The target is an Lrp/AsnC family transcriptional regulator from a Paracoccaceae bacterium, possibly just one domain of it. The binder is a nanobody, and both chains are numbered sequentially, without antibody numbering conventions.

Target sequence: MDRIDLVDRMILMELQKNSNQPLDQIAEAVGKSKTPVWLRMKRLAEKGIIKKFTVDVDFEKIGFEACFFVFIKTSEHEAGWQKQFLKAIRGRPEVLEAHRLAGDFDYILKVRVENAKAYDKFYQELIRQVKIYNVTALISMEEIKSTNELNLTSVADLEKSQEDE

Starting nanobody: QVQLQESGGGLVQAGGSLRLSCAVSGSGFSIVMLDWYRQAPGKQRELVASLMVTGIPGYADSVKGRFTITRDNAKNTVYLQMNSLKPEDTAVYYCHALLYNVITERGQYTYWGQGTQVTVSS

Modelled complex:
């Protein structure tokens, strides 16, 4: 099983910054020649580490001004409900993320819509498809940080206070 | 469904040129990478060129400087321009796609073309 090394991680970090940059720039940034860099990139894609290429859209500028974080607690414990629930949320383009949680809530959704009225319409359509007992919807008042750029060489034990300086 | 349709192969004299085409059609996927491979009789299939969907190309040493991989986004077609052809370039050339399933969002898969014969005579 192939492992990724520091150079692979540096390549991934460059691509996170700008996937449109020329191979020459990526190679210079990681201190390698072009051929080994593109071979590494090909391997990273083939392994599914480079997942897909897409764009980051400013949703507010095109009229999607509301973001809701929806916490769901279910009294249903059978697989039939879960299958119905997953089918319902996977079919909704308003749902950008869905996660199953450990704790007092069972799921969280990130929902992007035009406004609160659009959220209510989304919610009414969702509860017609699947029974949901306990829902807490929180509106995001301010997006303080949203990034897909992760330091892929950082050690999780690095102190957060060092980053603030 | 994904379909890959290759064309442009044929017989050419040494020093000549050919342009291979691979049209990618279908729905339910996004392209991650498009490749050309080749396989000569009795040899293993080998990578010739790759193009990340972002436009970053790469080439095997044996073809660097002679072959160019490009993509026409409007036609969803990848090309392999092969110049200064040599008899050792004789092989079946295969289009290969690395795709992401946008319907399920559950991962990547690959798809191979049927191949097109390139024969370079001396």
């Amino acid at each position: 099983m192939d492992r990724i090394d520091l150079v692979d991680r540096m390549i991934l970090m460059e691509l996170q910054k700008n996937s449109n940059q020329p191979l020459d720039q990526i190679a210079e940034a990681v201190g390698k020649s072009k051929t080994p860099v593109w071979l590494r990139m090909k391997r990273l894609a083939e392994k599914g580490i480079i997942k897909k290429f897409t764009v980051d859209v400013d949703f507010e500028k095109i009229g999607f001004e509301a973001c809701f974080f929806v916490f769901i607690k279910t009294s249903e414990h059978e697989a039939g409900w879960q299958k119905q629930f997953l089918k319902a949320i996977r079919g909704r383009p308003e749902v950008l993320e869905a996660h199953r949680l450990a704790g007092d809530f069972d799921y969280i959704l990130k929902v992007r819509v035009e406004n609160a009225k659009a959220y209510d319409k989304f919610y009414q359509e969702l509860i017609r498809q699947v029974k949901i007992y306990n829902v807490t919807a929180l509106i995001s008042m301010e997006e303080i940080k949203s990034t897909n750029e992760l330091n892929l060489t950082s050690v999780a034990d690095l102190e957060k206070s060092q980053e603030d300086e | 469904q994904v379909q890959l349709q290759e064309s442009g192969g044929g017989l050419v004299q040494a020093g000549g040129s050919l342009r291979l085409s691979c049209a990618v059609s279908g729905s339910g996927f996004s392209i991650v990478m498009l490749d050309w491979y080749r396989q000569a009789p009795g040899k293993q299939r080998e990578l010739v060129a790759s193009l990340m969907v972002t436009g970053i190309p790469g080439y095997a040493d044996s073809v660097k400087g002679r072959f160019t991989i490009t993509r026409d986004n409007a036609k969803n077609t990848v090309y392999l321009q092969m110049n200064s052809l040599k008899p050792e370039d004789t092989a079946v050339y295969y289009c290969h796609a690395l795709l992401y399933n946008v319907i399920t969002e559950r991962g990547q898969y690959t798809y191979w073309g049927q191949g097109t014969q390139v024969t370079v005579s001396s």

The site centers on a target helix bearing W38, M41, K42, A45 and E46, the adjoining loop from G48 to F53, and nearby L23. It mixes hydrophobic surface with charged side chains. All structures and outcomes here are computed rather than measured, with each effect judged by comparing the scores of predicted interfaces. Every candidate is made from, and compared with, the best design so far, called the parent.

What does D35→E/L98→R do? Predicted affinity is about unchanged, and the parent stays. In CDR1, the longer E35 keeps the salt bridge to target K42 but still sits near the like charge of target E46. In CDR3, R98 trades leucine's packing on target A45 for packing on E46. Elsewhere, binder E105 gains a salt bridge to target K52, while binder M33 loses E46. These gains and losses may simply cancel.

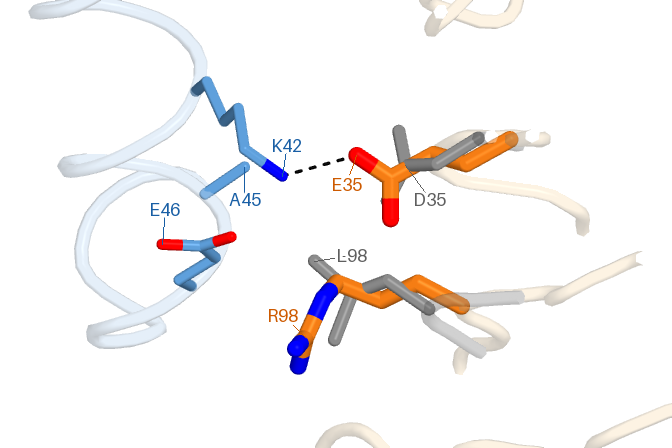
D35→E/L98→R beside target K42, A45 and E46, with old side chains gray, new ones orange and target residues blue. In every panel, a dashed line is a polar contact in that particular model; the text follows the consensus of the predictions, so the two can differ.

How does V32→I/I103→R fare? It is level with the parent by the score and is not kept. CDR1 position 32 rests on target F53 with either valine or isoleucine, and CDR3 position 103 has no lasting contact before or after. Binder R106 is no longer near the like-charged target R90, with no evident benefit.

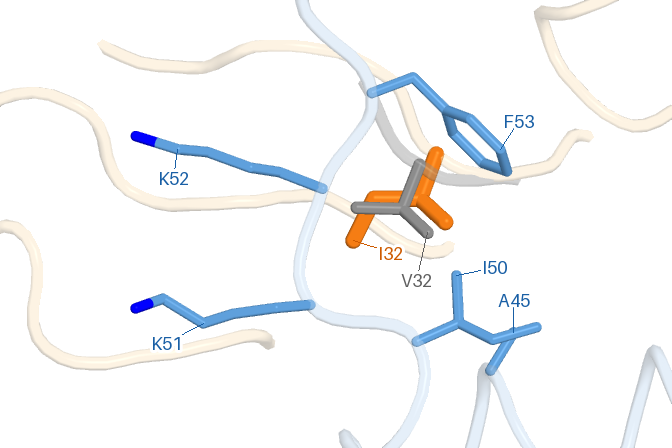
V32→I with the target's A45 and I50 to F53.

What follows from M33→W/V53→W? The pair is predicted to weaken binding and is dropped. In CDR1, M33 lies against target K42 and E46, whereas W33 covers M41, K42 and A45. In CDR2, V53 packs against target F53, but W53 only grazes it. Binder M52 and T54 pick up contacts around target S19 and N20. The bulky rings may shift the loops into a poorer fit, though neither mutation is tested alone.

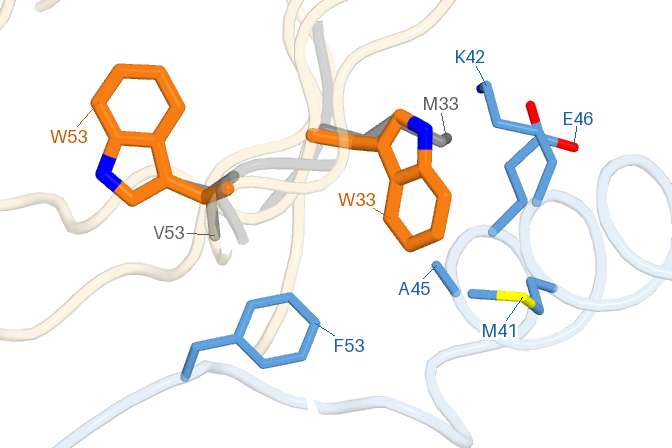
M33→W/V53→W with target M41, K42, A45, E46 and F53.

What about S50→K/I56→V, both in CDR2? This candidate is predicted to bind far worse, so the parent stands. There, S50 lies against target W38 and hydrogen-bonds to K42, while I56 covers target L23 and M41. The candidate has no reliably placed complex, so its contacts are unknown. Plausibly, a long, positive lysine fits badly beside K42, and valine offers less hydrophobic surface.

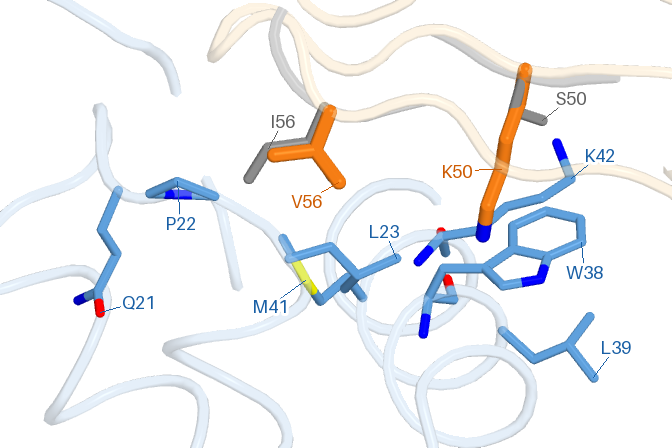
S50→K/I56→V laid onto the parent's pose, near target L23, W38, M41 and K42.

Where does I56→D/L98→I/Y100→R lead? Predicted affinity is much lower, and the mutations are discarded. Again the model cannot place the binder with confidence. Aspartate brings charge to the position facing hydrophobic target L23 and M41. In CDR3, isoleucine reshapes the side chain resting on target A45, and arginine replaces a ring lying along target K51 and K52 with another positive charge. Either new charge could be costly.

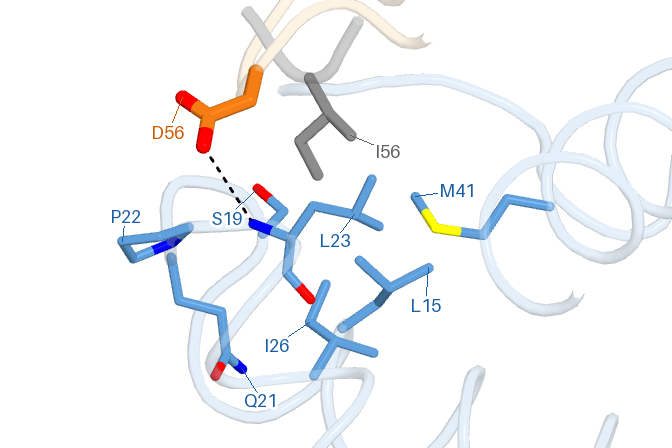
I56→D among target residues including L23, I26 and M41.

How does M52→F/V53→E, in CDR2, compare? It is superior by the score and becomes the parent. F52 contacts target M41 and F53 just as methionine does, while E53 merely brushes F53. Binder M33 loses target E46, and binder I56 loses target L23. The contacts alone do not explain the gain. A rigid ring may fill the hydrophobic patch better, but the glutamate could also contribute.

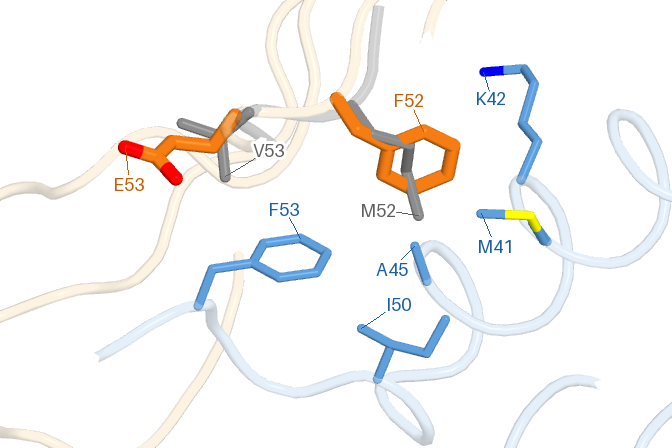
M52→F/V53→E with target M41, K42, A45, I50 and F53.

What is the effect of M33→I/S50→T/I103→Y? It is predicted to stabilize the complex, and all three mutations carry forward. I33 adds target A45 to methionine's contact with K42. T50, a methyl group larger than serine, packs on K42 as well as target W38. Y103 still has no steady partner. Binder F52 now reaches K42 and binder I56 regains target L23, while binder R106 is clear of target R90. Compact, branched side chains seem to fit snugly around the hydrocarbon stem of K42, although the credit belongs to the set.

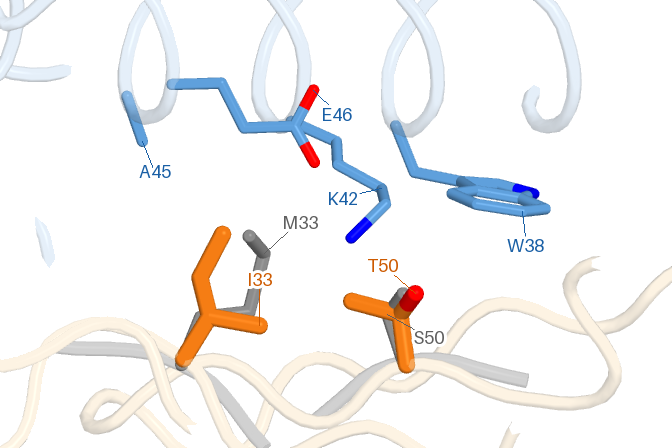
M33→I/S50→T with target W38, K42, A45 and E46.

What happens with F52→Q/G58→N/Y59→V, all in CDR2? The candidate is far inferior by the score and is set aside. No dependable pose emerges. In the parent, F52 sits against target M41 and K42, while G58 and Y59 only skim target W38. Polar glutamine probably suits that nonpolar contact poorly, and replacing the glycine and tyrosine may disturb the binder's own shape.

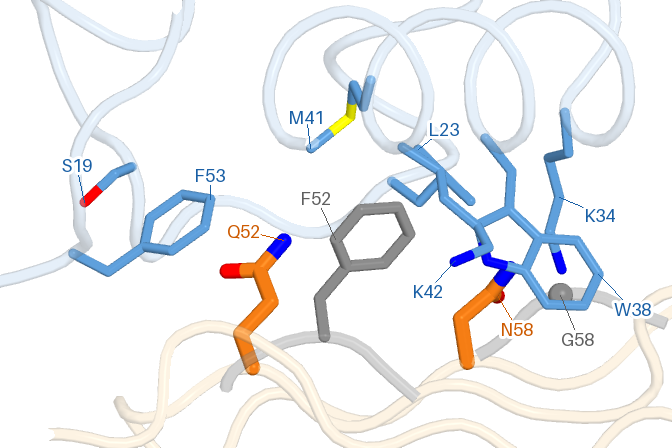
F52→Q/G58→N with target residues including L23, W38, M41, K42 and F53.

What comes of S30→G/Y59→G/Q108→D? These mutations are predicted to weaken binding greatly, and none is kept. In CDR3, Q108 hydrogen-bonds to the backbone of target I50 and K51. The shorter D108, which cannot donate a hydrogen bond from its charged side chain, loses that link and just grazes target E46 and G48. In CDR1, G30 gives up a faint contact with target K52. G59 stays marginal to target W38, and framework K64 loses its hydrogen bond to target T35. The lost hydrogen bonds are a likely cost, and the added glycines may loosen the binder.

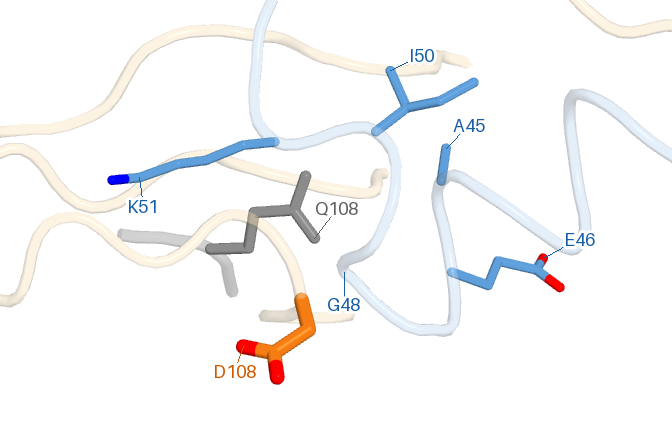
Q108→D with target A45, E46, G48, I50 and K51.

How about F52→V/Y59→F? Predicted affinity is far lower, leaving the parent in place. V52 keeps target M41 and contacts F53, but no longer packs on K42. F59, lacking tyrosine's hydroxyl, still only brushes target W38. Valine may be too small for this space, though the missing hydroxyl could matter too.

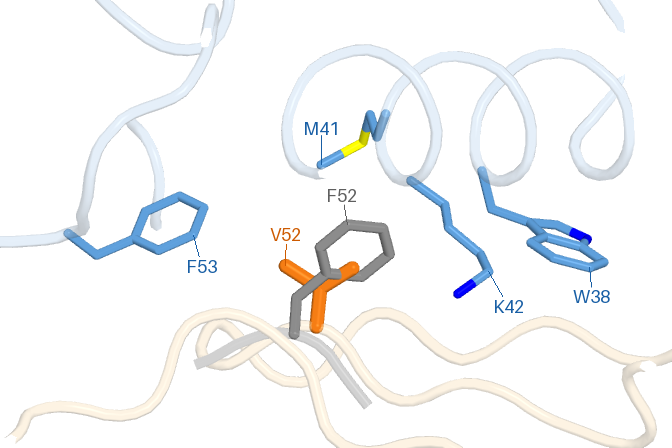
F52→V with target W38, M41, K42 and F53.

What does I33→Y/Y59→F bring? It is predicted to bind worse and is not adopted. Y33 retains target K42 and A45, adds packing on E46, and hydrogen-bonds to both K42 and E46. Binder D35 is no longer close to E46, and F59 lightly touches target T35 and W38. These apparently favorable contacts do not account for the decline. A large ring at 33 may fit awkwardly, or Y59→F may carry its own cost.

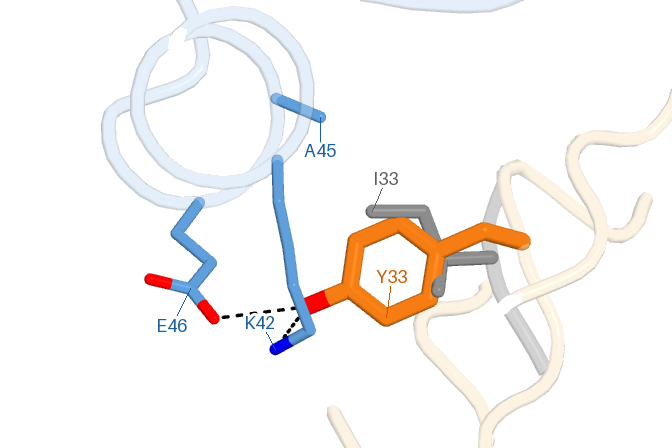
I33→Y with target K42, A45 and E46.

How does G58→E/Y59→W/L98→I turn out? It is inferior by the score, so the parent remains. Where glycine hardly meets target W38, E58 packs against L23, K34 and W38 and forms a salt bridge with K34. W59 stays peripheral, and I98 keeps leucine's contacts with target A45 and E46. Binder T50 gains a hydrogen bond to W38, but binder F52 shifts from target K42 to L23, and binder I56 loses L23. The new interactions may come at the expense of established packing.

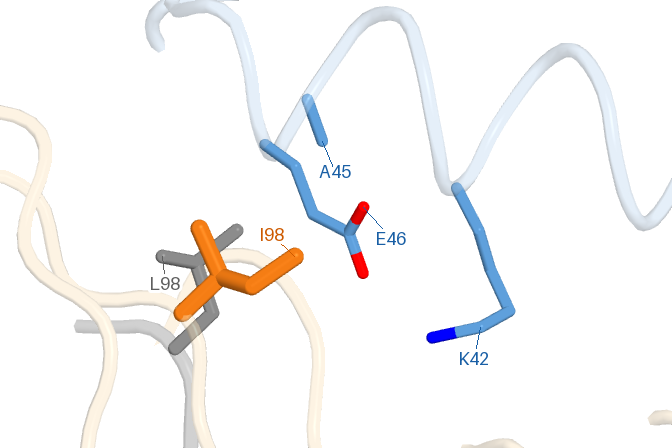
L98→I with target K42, A45 and E46.

What results from F52→M/Y100→W? The pair is predicted to destabilize the complex substantially and is dropped. M52 keeps target M41 but loses K42, while W100 lies along target K51 and K52 as tyrosine does. The lost packing fits a preference for phenylalanine at 52, but the larger ring at 100 may share responsibility.

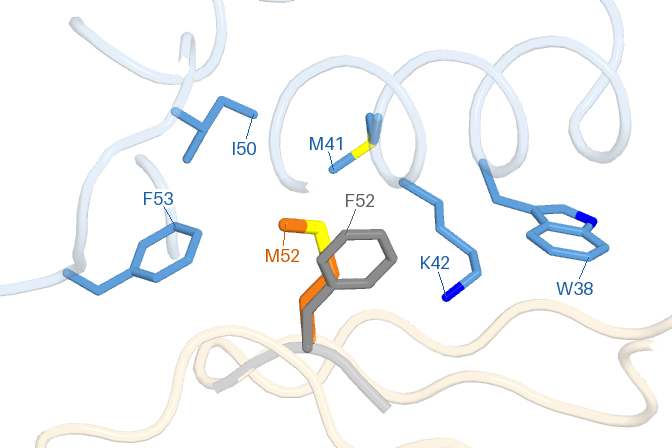
F52→M with target W38, M41, K42, I50 and F53.

And P57→F/Y100→F? Predicted binding is essentially the same, and the parent is retained. CDR2 position 57 stays at the fringe of target L23 and W38. F100 preserves the packing on target K51 and K52, suggesting that the ring against the lysine stems matters more than the hydroxyl.

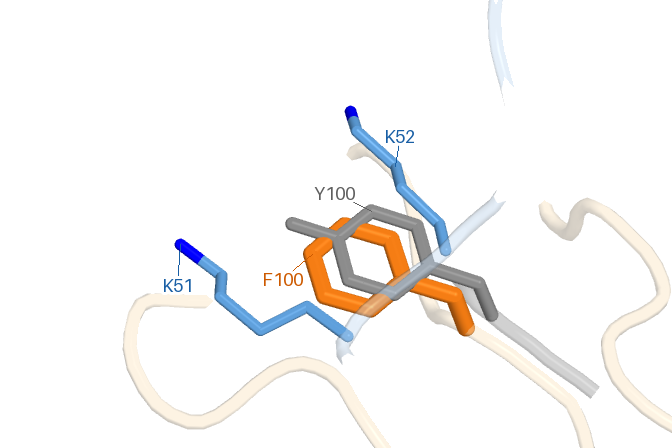
Y100→F with target K51 and K52.

What does P57→T/T104→A do? Predicted affinity is higher, and the candidate replaces the parent. T57, like proline, scarcely touches target L23 and W38, and CDR3 position 104 has no steady contact either way. The contacts offer no explanation, so the effect may be indirect, through loop shape or flexibility.

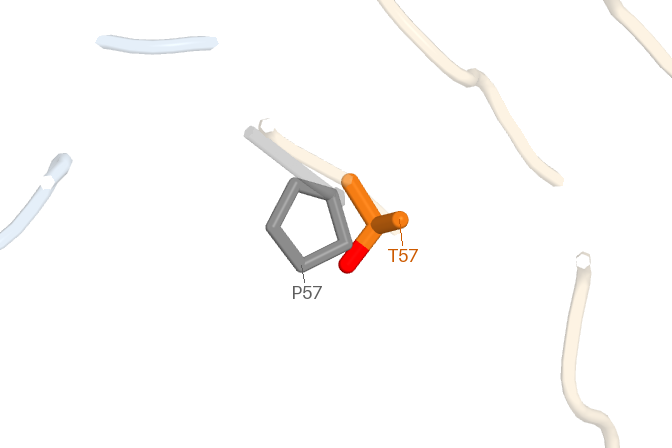
P57→T, with no target residue close enough to be drawn.

This last candidate is the best overall, with a confidently modelled interface, and is predicted to bind far better than the start. It carries M33→I/S50→T/M52→F/V53→E/P57→T/I103→Y/T104→A.

Final nanobody: QVQLQESGGGLVQAGGSLRLSCAVSGSGFSIVILDWYRQAPGKQRELVATLFETGITGYADSVKGRFTITRDNAKNTVYLQMNSLKPEDTAVYYCHALLYNVYAERGQYTYWGQGTQVTVSS

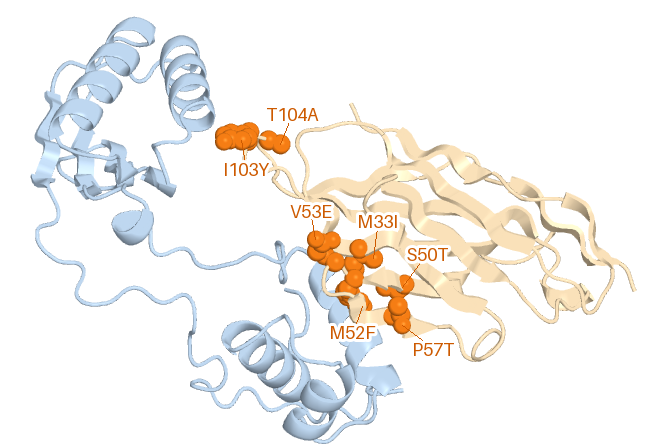
The final complex, with the target pale blue, the binder pale orange and side chains that differ from the start as orange spheres.

The predictions favor close packing around target K42, from compact I33 and T50, aromatic F52 and framework L47, while binder D35 supplies a salt bridge and framework Y37 a hydrogen bond. Hydrophobic binder side chains cover the surroundings: F52 and V32 on target F53, F52 and I56 on M41, I56 on L23, and L98 on A45. Along the target loop, the models favor tyrosine or phenylalanine at binder position 100 against K51 and K52, with Q108 bonding to the backbone.

The predictions disfavor candidates with large rings at 33, lysine at 50, replacements for F52 or I56, or aspartate at 108. Every candidate altering Y59 also scores lower, despite its slight contact with the target. Because mutations always come in groups, these position-level lessons remain inferences. Overall, the models favor preserving the snug central packing over adding bulk or extra polar contacts.